# A nanobody against a Sphingomonas ribbon-helix-helix protein

A tryptophan stood out from one helix of the target site, the bulkiest side chain on a surface rich in alanine. The target was a putative DNA-binding ribbon-helix-helix protein from Sphingomonas, or possibly one domain of it, and the binder was a nanobody of 119 residues.

Target sequence: MTLEPPPGGFRGPVKRSITIAGHQTSISLEPVFWQALEAQAAARALPLSALVAAIDHARITKDDSPNLASAIRTWLFVERP

Starting nanobody: QWQLVESGGGLVQAGGSLRLSCTASGFLVSKFFMGWYRQTAGNEREWVAFILIGGDIDYADSVKGRFTISRDNAKNTVYLQMNSLKPEDTAVYYCAAILIRGLRLYTYWGQGTPVTVSS

Co-folded model of the target and the binder:
Amino acid sequence: MTLEPPPGGFRGPVKRSITIAGHQTSISLEPVFWQALEAQAAARALPLSALVAAIDHARITKDDSPNLASAIRTWLFVERP
Amino acid sequence: QWQLVESGGGLVQAGGSLRLSCTASGFLVSKFFMGWYRQTAGNEREWVAFILIGGDIDYADSVKGRFTISRDNAKNTVYLQMNSLKPEDTAVYYCAAILIRGLRLYTYWGQGTPVTVSS
């Protein structure tokens, strides 16, 4: 078995600010996840802010709600083609 | 039954203004992500303005500073004020409501209202 790094190599998270519920929310995601999130927003004809807000809204449960970055990565993994 | 009805479209000269209205029945606009989209012949619908459940607003770059989305919860209506109109703004404009159910997003559409901007 041979492991190949992704194109461009392994990259650490990139921090971006998105306004949700009247607040700037700082989100750190690896570039492959930012790219996937942008692609999902485009495919759904949504602003990125609306998709992030929808995931933020959906992640809140009665108990152990994951942080927003974790919820985004999880959602992207489940929703991948 | 859920329904979205757009009105206010028409013919206007470049530099003019129009106000579009979208009235909902069967649900409250305050509980949905509400947006305005537009579509030209042969192209996909593109979003132009969005208002989120919490009231946050976003605009497509092509309309920033010219278009204003607003919501009147008492009238269950969303508006799009379009100023400084350009021929490139010619399209059919659609109101949309985004329902969030679990991890799924569902879009409900109005019938569309045509806007023509003449030079």

Every structure and outcome described here came from computation, and none was measured in an experiment. Residues are numbered sequentially along each chain, without an antibody numbering scheme. Each mutant was made from the best design so far, called the reference, and compared with it.

## CDR3 and the helix bearing target Ala54

The first mutant had glycine in place of Ile100, a CDR3 residue that rested against target Ala54 and His57. Carrying this mutation, the nanobody was predicted to bind more weakly, and the starting design remained the reference. The mutant could not be placed on the target with confidence, so its contacts were uncertain. Glycine removes a nonpolar side chain and loosens the backbone, and either effect may have contributed.

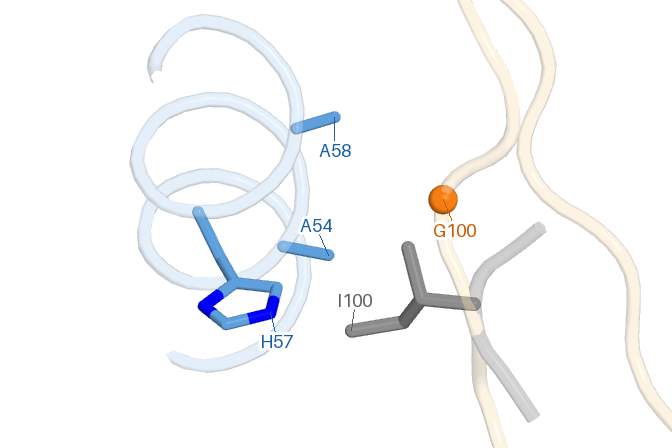
Glycine in place of binder Ile100, with the old side chain in gray, the new residue in orange and target Ala54, His57 and Ala58 in blue. The close-ups each come from a single predicted structure, whose polar contacts are dashed; the discussion ignores those that don't recur across predictions.

## CDR2 beside target Pro47

Glutamine was tried in place of Asp58, which touched target Pro47 and made a hydrogen bond to target Ser49. This mutant was dropped, as its computed binding was worse. Glutamine preserved both interactions, while elsewhere binder Ile100 shifted from target His57 toward Ile55 and Ala58, binder Ile53 met that histidine, and binder Leu105 left target Ala54. These shifts offered no clear explanation, but removing the negative charge was evidently not enough to help.

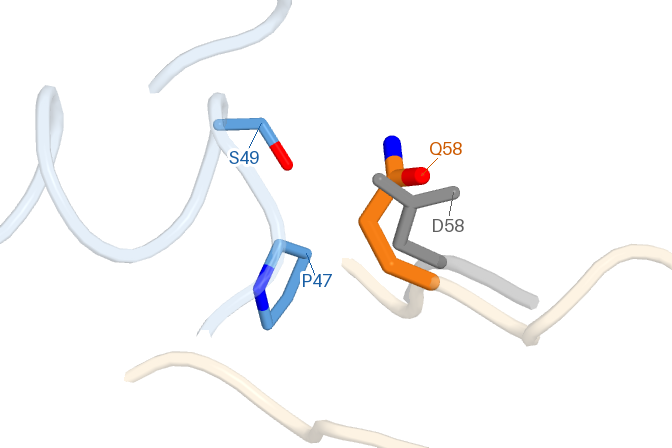
Glutamine in place of binder Asp58, beside target Pro47 and Ser49.

Leucine in place of Asp58 put a hydrocarbon where the carboxylate had bonded to target Ser49. Owing to this mutation, the modelled complex strengthened, and the mutant became the reference. Leucine gave up the hydrogen bond, stayed against target Pro47 and reached target Ala50. Contacts also shifted around binder Phe33, Ile53, Ile100 and Leu103. Proline and alanine offer a small nonpolar patch, and covering it was probably worth more than a hydrogen bond for which water could compete.

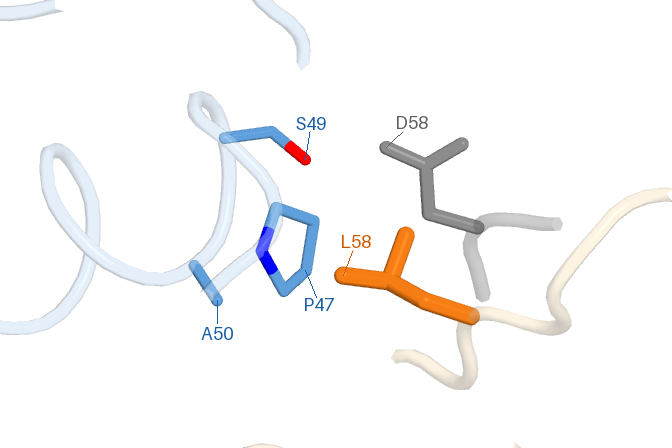
Leucine in place of binder Asp58, beside target Pro47, Ser49 and Ala50.

## CDR3 across the target's helices

Glycine was put in place of Leu103, whose side chain lay against target Thr74 and Val78 while its backbone made a hydrogen bond to target Trp75. When assessed, the mutant fell below the reference in predicted binding and was set aside. The backbone bond survived, but the side-chain packing vanished, and binder Leu52 lost touch with target Ala50. A salt bridge gained between binder Arg104 and target Glu79 apparently did not make up for the lost nonpolar contact.

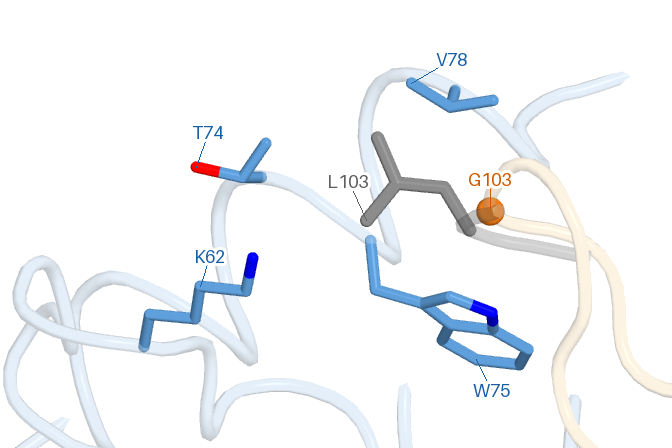
Glycine in place of binder Leu103, with target Lys62, Thr74, Trp75 and Val78.

The next mutation was phenylalanine in place of Ile98, which touched only target Leu46. With it introduced, binding was expected to improve, and Phe98 joined Leu58 in the reference. The ring kept the contact with target Leu46 and extended to Ala50 and Ala54. Alanines on successive turns of a helix leave room above their short side chains, and a broad aromatic ring probably filled that space better than isoleucine.

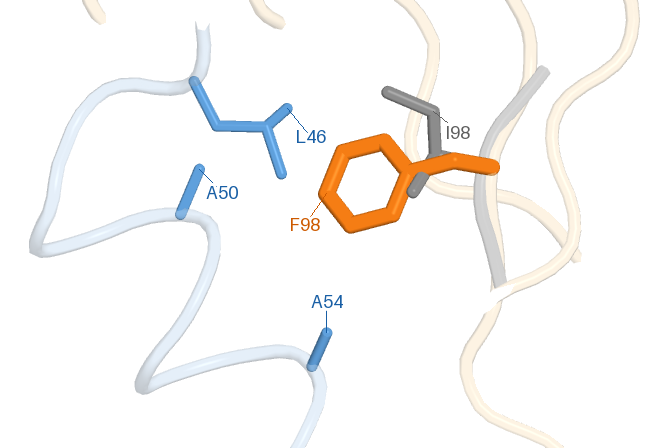
Phenylalanine in place of binder Ile98, with target Leu46, Ala50 and Ala54.

Lysine was then tried in place of Ile100, which by now sat among target Ala54, Ile55, Ala58 and Trp75. Carrying lysine, the nanobody was predicted to be a far weaker binder, and isoleucine stayed. No reliable bound arrangement emerged. A likely reason was the cost of taking a charged group out of water and placing it among nonpolar residues with no countercharge.

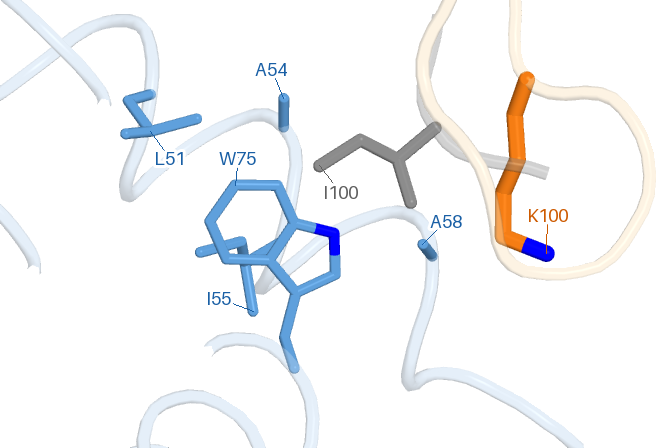
Lysine in place of binder Ile100, with target Leu51, Ala54, Ile55, Ala58 and Trp75.

Tryptophan in place of Leu105 enlarged a side chain that leaned on target Arg44 and Trp75. The mutant showed neither clear gain nor clear loss in computed binding, and it was not adopted. The indole met target Arg44, Leu46 and Leu51 but left Trp75, and binder Tyr37 gained a hydrogen bond to the backbone of target Arg44. Meanwhile binder Leu58 left target Pro47, binder Phe98 left target Ala50, and binder Leu103 lost its backbone bond. The gains and losses seemed to cancel.

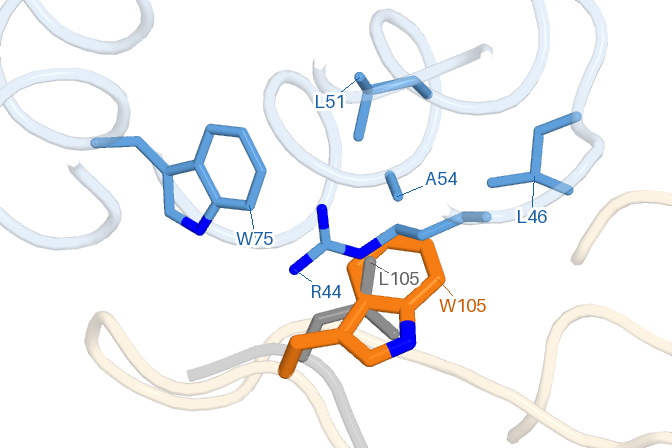
Tryptophan in place of binder Leu105, with target Arg44, Leu46, Leu51, Ala54 and Trp75.

Leucine in place of Ile100 moved a methyl branch within the side chain facing target Ala54, Ile55, Ala58 and Trp75. With this change the modelled complex weakened, so the reference stood. Leucine touched the same target residues, but binder Leu105 no longer reached target Trp75. Since the isomers have the same size and similar hydrophobicity, shape was the likely cause, perhaps through its effect on the rest of the loop.

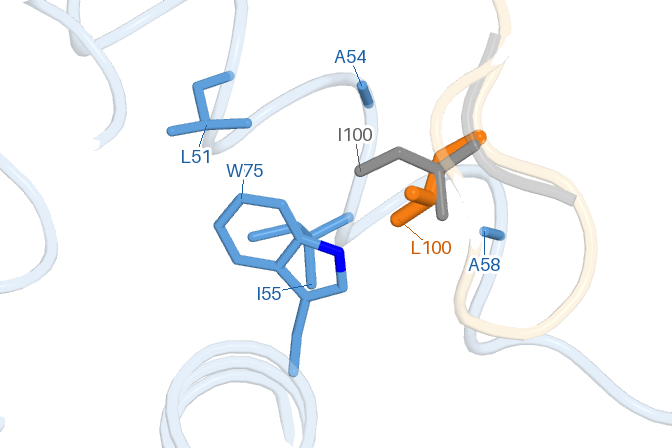
Leucine in place of binder Ile100, with target Leu51, Ala54, Ile55, Ala58 and Trp75.

## CDR1 and CDR3 over the target's alanines

Histidine was put in place of Phe33, a CDR1 residue that covered target Ala53, Ala54 and His57. On assessment, the mutant outperformed the reference in predicted binding, and His33 was carried forward. The smaller, more polar ring touched only target Ala54, so the contacts did not explain the improvement. Histidine may have been better suited to a position partly exposed to water.

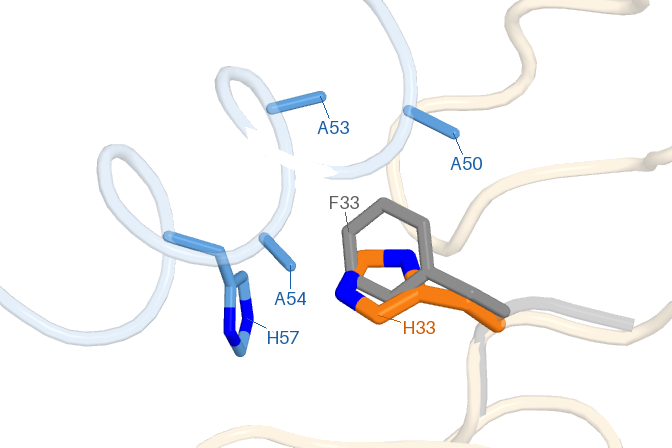
Histidine in place of binder Phe33, with target Ala50, Ala53, Ala54 and His57.

Leucine was next tried in place of Phe98, whose ring spanned target Leu46, Ala50 and Ala54. Once it was introduced, computed binding weakened greatly, and phenylalanine was retained. Leucine reached only target Leu46. Binder Ile100 and Leu105 also parted from target Trp75, and binder Leu103 from target Thr74, although binder His33 and Trp47 made new contacts. The ring probably both covered the alanines and supported the rest of CDR3.

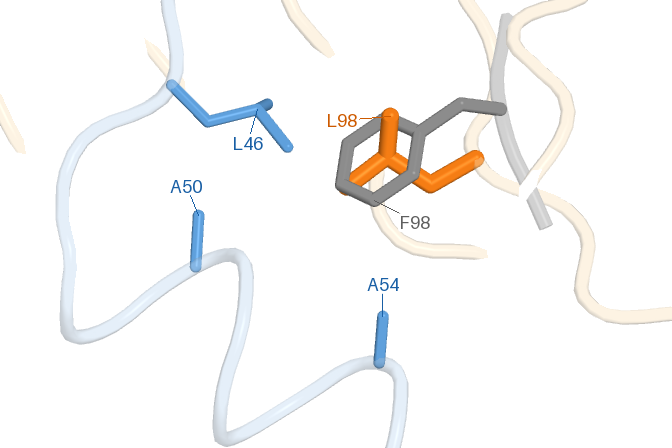
Leucine in place of binder Phe98, with target Leu46, Ala50 and Ala54.

## The later residues of CDR3

Arginine in place of Leu103 altered the side chain adjoining target Thr74 and Val78. The mutant was predicted to bind worse and was dropped. Arginine still met target Val78 but lost Thr74, and it formed no salt bridge with the target. Its slender, charged side chain probably covered this patch less well than branched leucine.

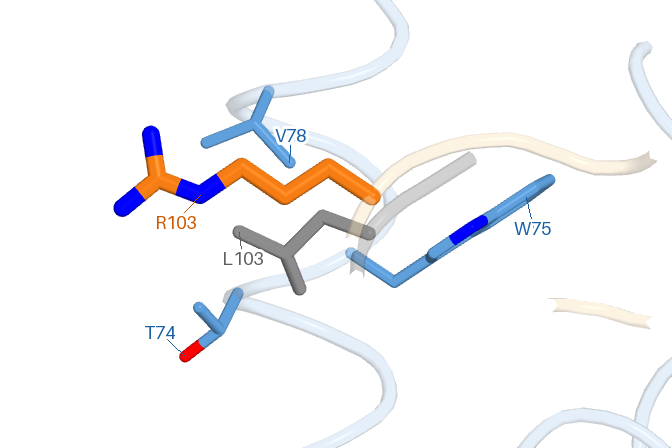
Arginine in place of binder Leu103, with target Thr74, Trp75 and Val78.

Arginine was also tried in place of Tyr106, which had no lasting contact with the target. Carrying it, the nanobody was expected to bind about as well as the reference, which was left unchanged. Arginine found no steady partner either, suggesting that this position lay outside the working interface.

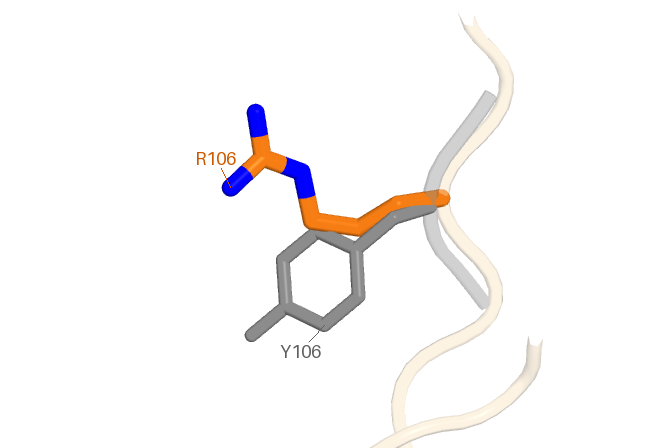
Arginine in place of binder Tyr106, with no target residue near enough to be drawn.

## The patches at target Ala50 and Val78

Threonine in place of Leu58 shortened the side chain that lay across target Pro47 and Ala50. Owing to this mutation, the modelled complex weakened, and leucine was kept. Threonine touched target Pro47 but fell short of Ala50, while binder Trp47 picked up target Leu46. Of the residues tried at position 58, only leucine reached that alanine, which supported the idea that nonpolar coverage mattered here.

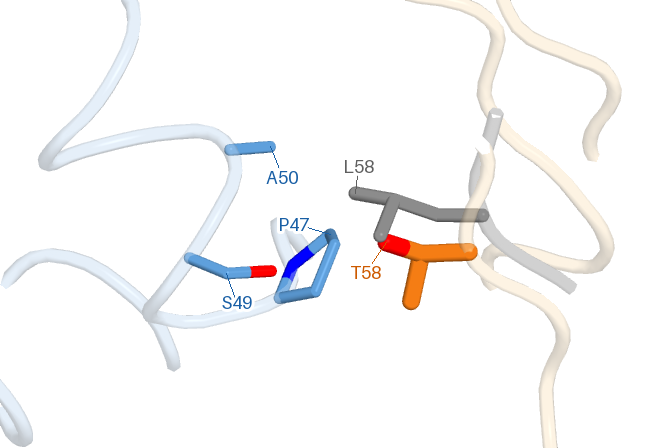
Threonine in place of binder Leu58, beside target Pro47, Ser49 and Ala50.

Glycine in place of Leu103 came up again, now in a reference containing Phe98 and His33, where the leucine still touched target Thr74 and Val78. Assessed in this setting, the mutant again had weaker predicted binding and was discarded. Glycine made a backbone hydrogen bond to target Trp75, but the leucine's packing was gone and binder Leu105 slipped off that tryptophan. As before, a backbone bond seemed a poor substitute for a nonpolar side chain.

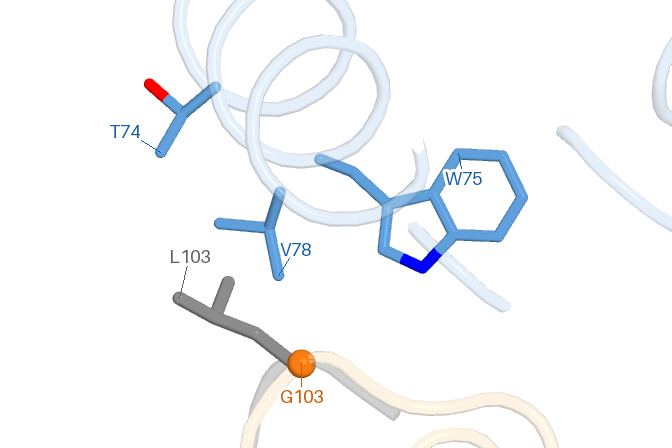
Glycine in place of binder Leu103, with target Thr74, Trp75 and Val78.

## CDR2 from target Leu46 to Ala50

Isoleucine was put in place of Leu52, which rested on target Ala50. With this mutation introduced, binding was expected to weaken, and the reference stayed as it was. Isoleucine touched the same alanine, so the contacts left the result unexplained. Branching closer to the backbone may have fitted less comfortably here.

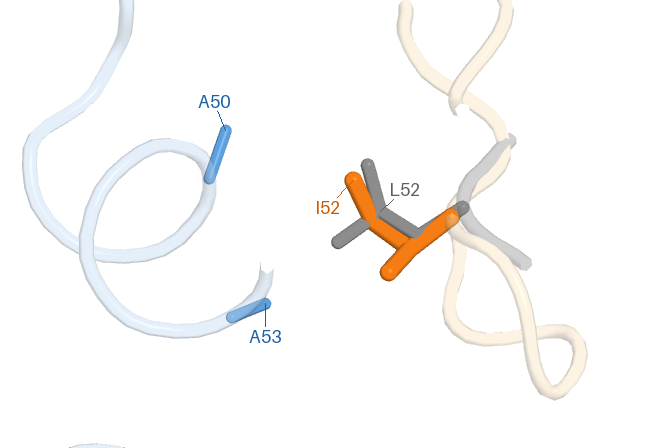
Isoleucine in place of binder Leu52, with target Ala50 and Ala53.

Tryptophan in place of Phe50 widened the ring that sat against target Leu46 and Pro47. This mutant was dropped, with far worse computed binding. Tryptophan kept the same partners, and binder Leu103 even gained contact with target Trp75, so lost contacts could not account for the result. The larger indole may have been too bulky for the space beside the target's loop.

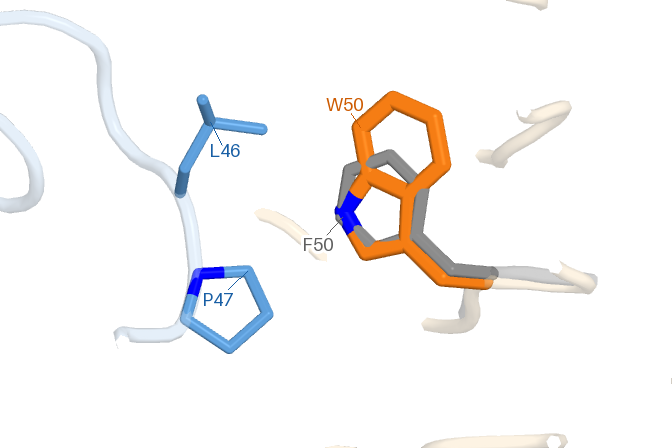
Tryptophan in place of binder Phe50, with target Leu46 and Pro47.

## CDR3 around target Ala54

Leucine in place of Ile100 was repeated with His33 present, the isoleucine still adjoining target Ala54, Ile55, Ala58 and Trp75. Owing to the exchange, the modelled complex again weakened, and isoleucine remained. Leucine once more kept the same neighbours while binder Leu105 lost target Trp75. The recurrence added weight to the inference that the position of the branch mattered.

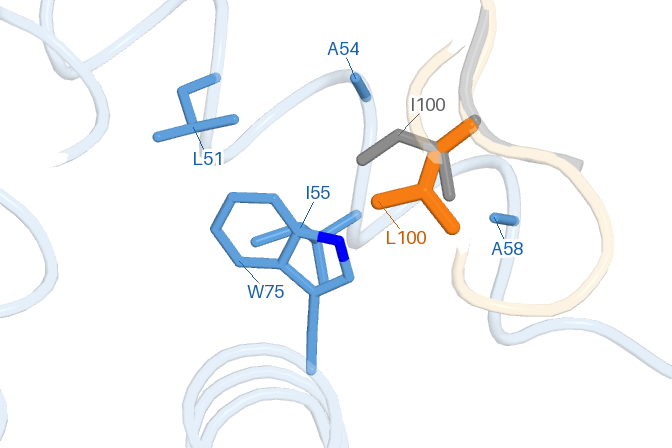
Leucine in place of binder Ile100, among target Leu51, Ala54, Ile55, Ala58 and Trp75.

Asparagine in place of Phe98 put a small amide where the ring had covered target Leu46, Ala50 and Ala54. When assessed, the mutant underperformed the reference in predicted binding and was not kept. Asparagine only grazed target Leu46. Binder Leu103 left target Thr74 and binder Leu105 left target Trp75, while binder Trp47 gained target Leu46. Loss of the ring's reach was again the likely cause, though the contacts did not show why leucine had cost more than asparagine.

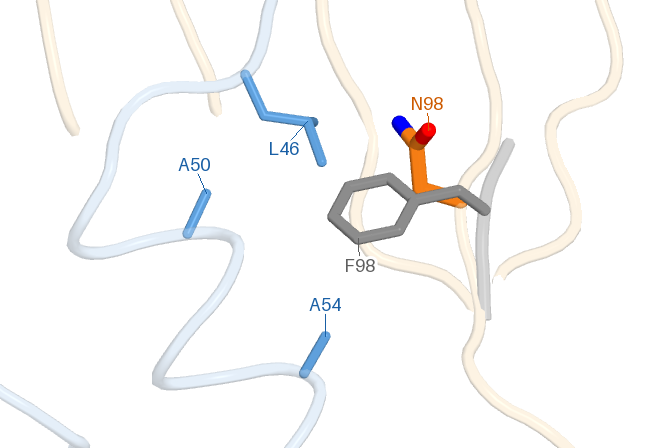
Asparagine in place of binder Phe98, with target Leu46, Ala50 and Ala54.

## The whole interface

The best design carried histidine in place of Phe33, leucine in place of Asp58 and phenylalanine in place of Ile98. It was predicted to bind far better than the starting nanobody, and its interface was modelled with confidence.

Final nanobody: QWQLVESGGGLVQAGGSLRLSCTASGFLVSKFHMGWYRQTAGNEREWVAFILIGGDILYADSVKGRFTISRDNAKNTVYLQMNSLKPEDTAVYYCAAFLIRGLRLYTYWGQGTPVTVSS

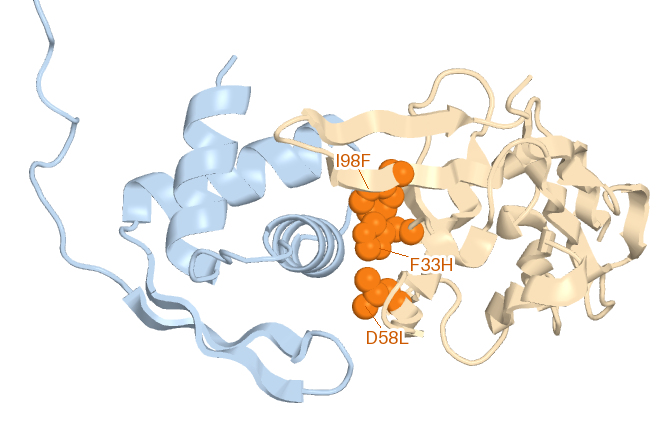
The whole final complex, with the target in pale blue, the binder in pale orange and the mutated side chains His33, Leu58 and Phe98 as orange spheres.

The predictions favored a binder that covered this target's nonpolar surface with closely fitted side chains. In CDR3, that meant phenylalanine at 98 over target Leu46, Ala50 and Ala54, isoleucine at 100 among target Ala54, Ile55, Ala58 and Trp75, and leucine at 103 against target Thr74 and Val78. In CDR2, phenylalanine at 50 and leucines at 52 and 58 together covered target Leu46, Pro47 and Ala50. Histidine was preferred to phenylalanine at binder position 33. Binder Tyr37 made a hydrogen bond to the backbone of target Ala45, and binder Asp56 to that of target Ala21 and Gly22, but neither was tested by mutation.

The predictions disfavored glycine or a positive charge at binder positions 100 and 103, smaller side chains at 98, polar ones at 58 and tryptophan at 50. Tryptophan at 105 and arginine at 106 made little difference. Hydrophobicity alone did not suffice, since even exchanging leucine and isoleucine at 52 or 100 lowered predicted binding.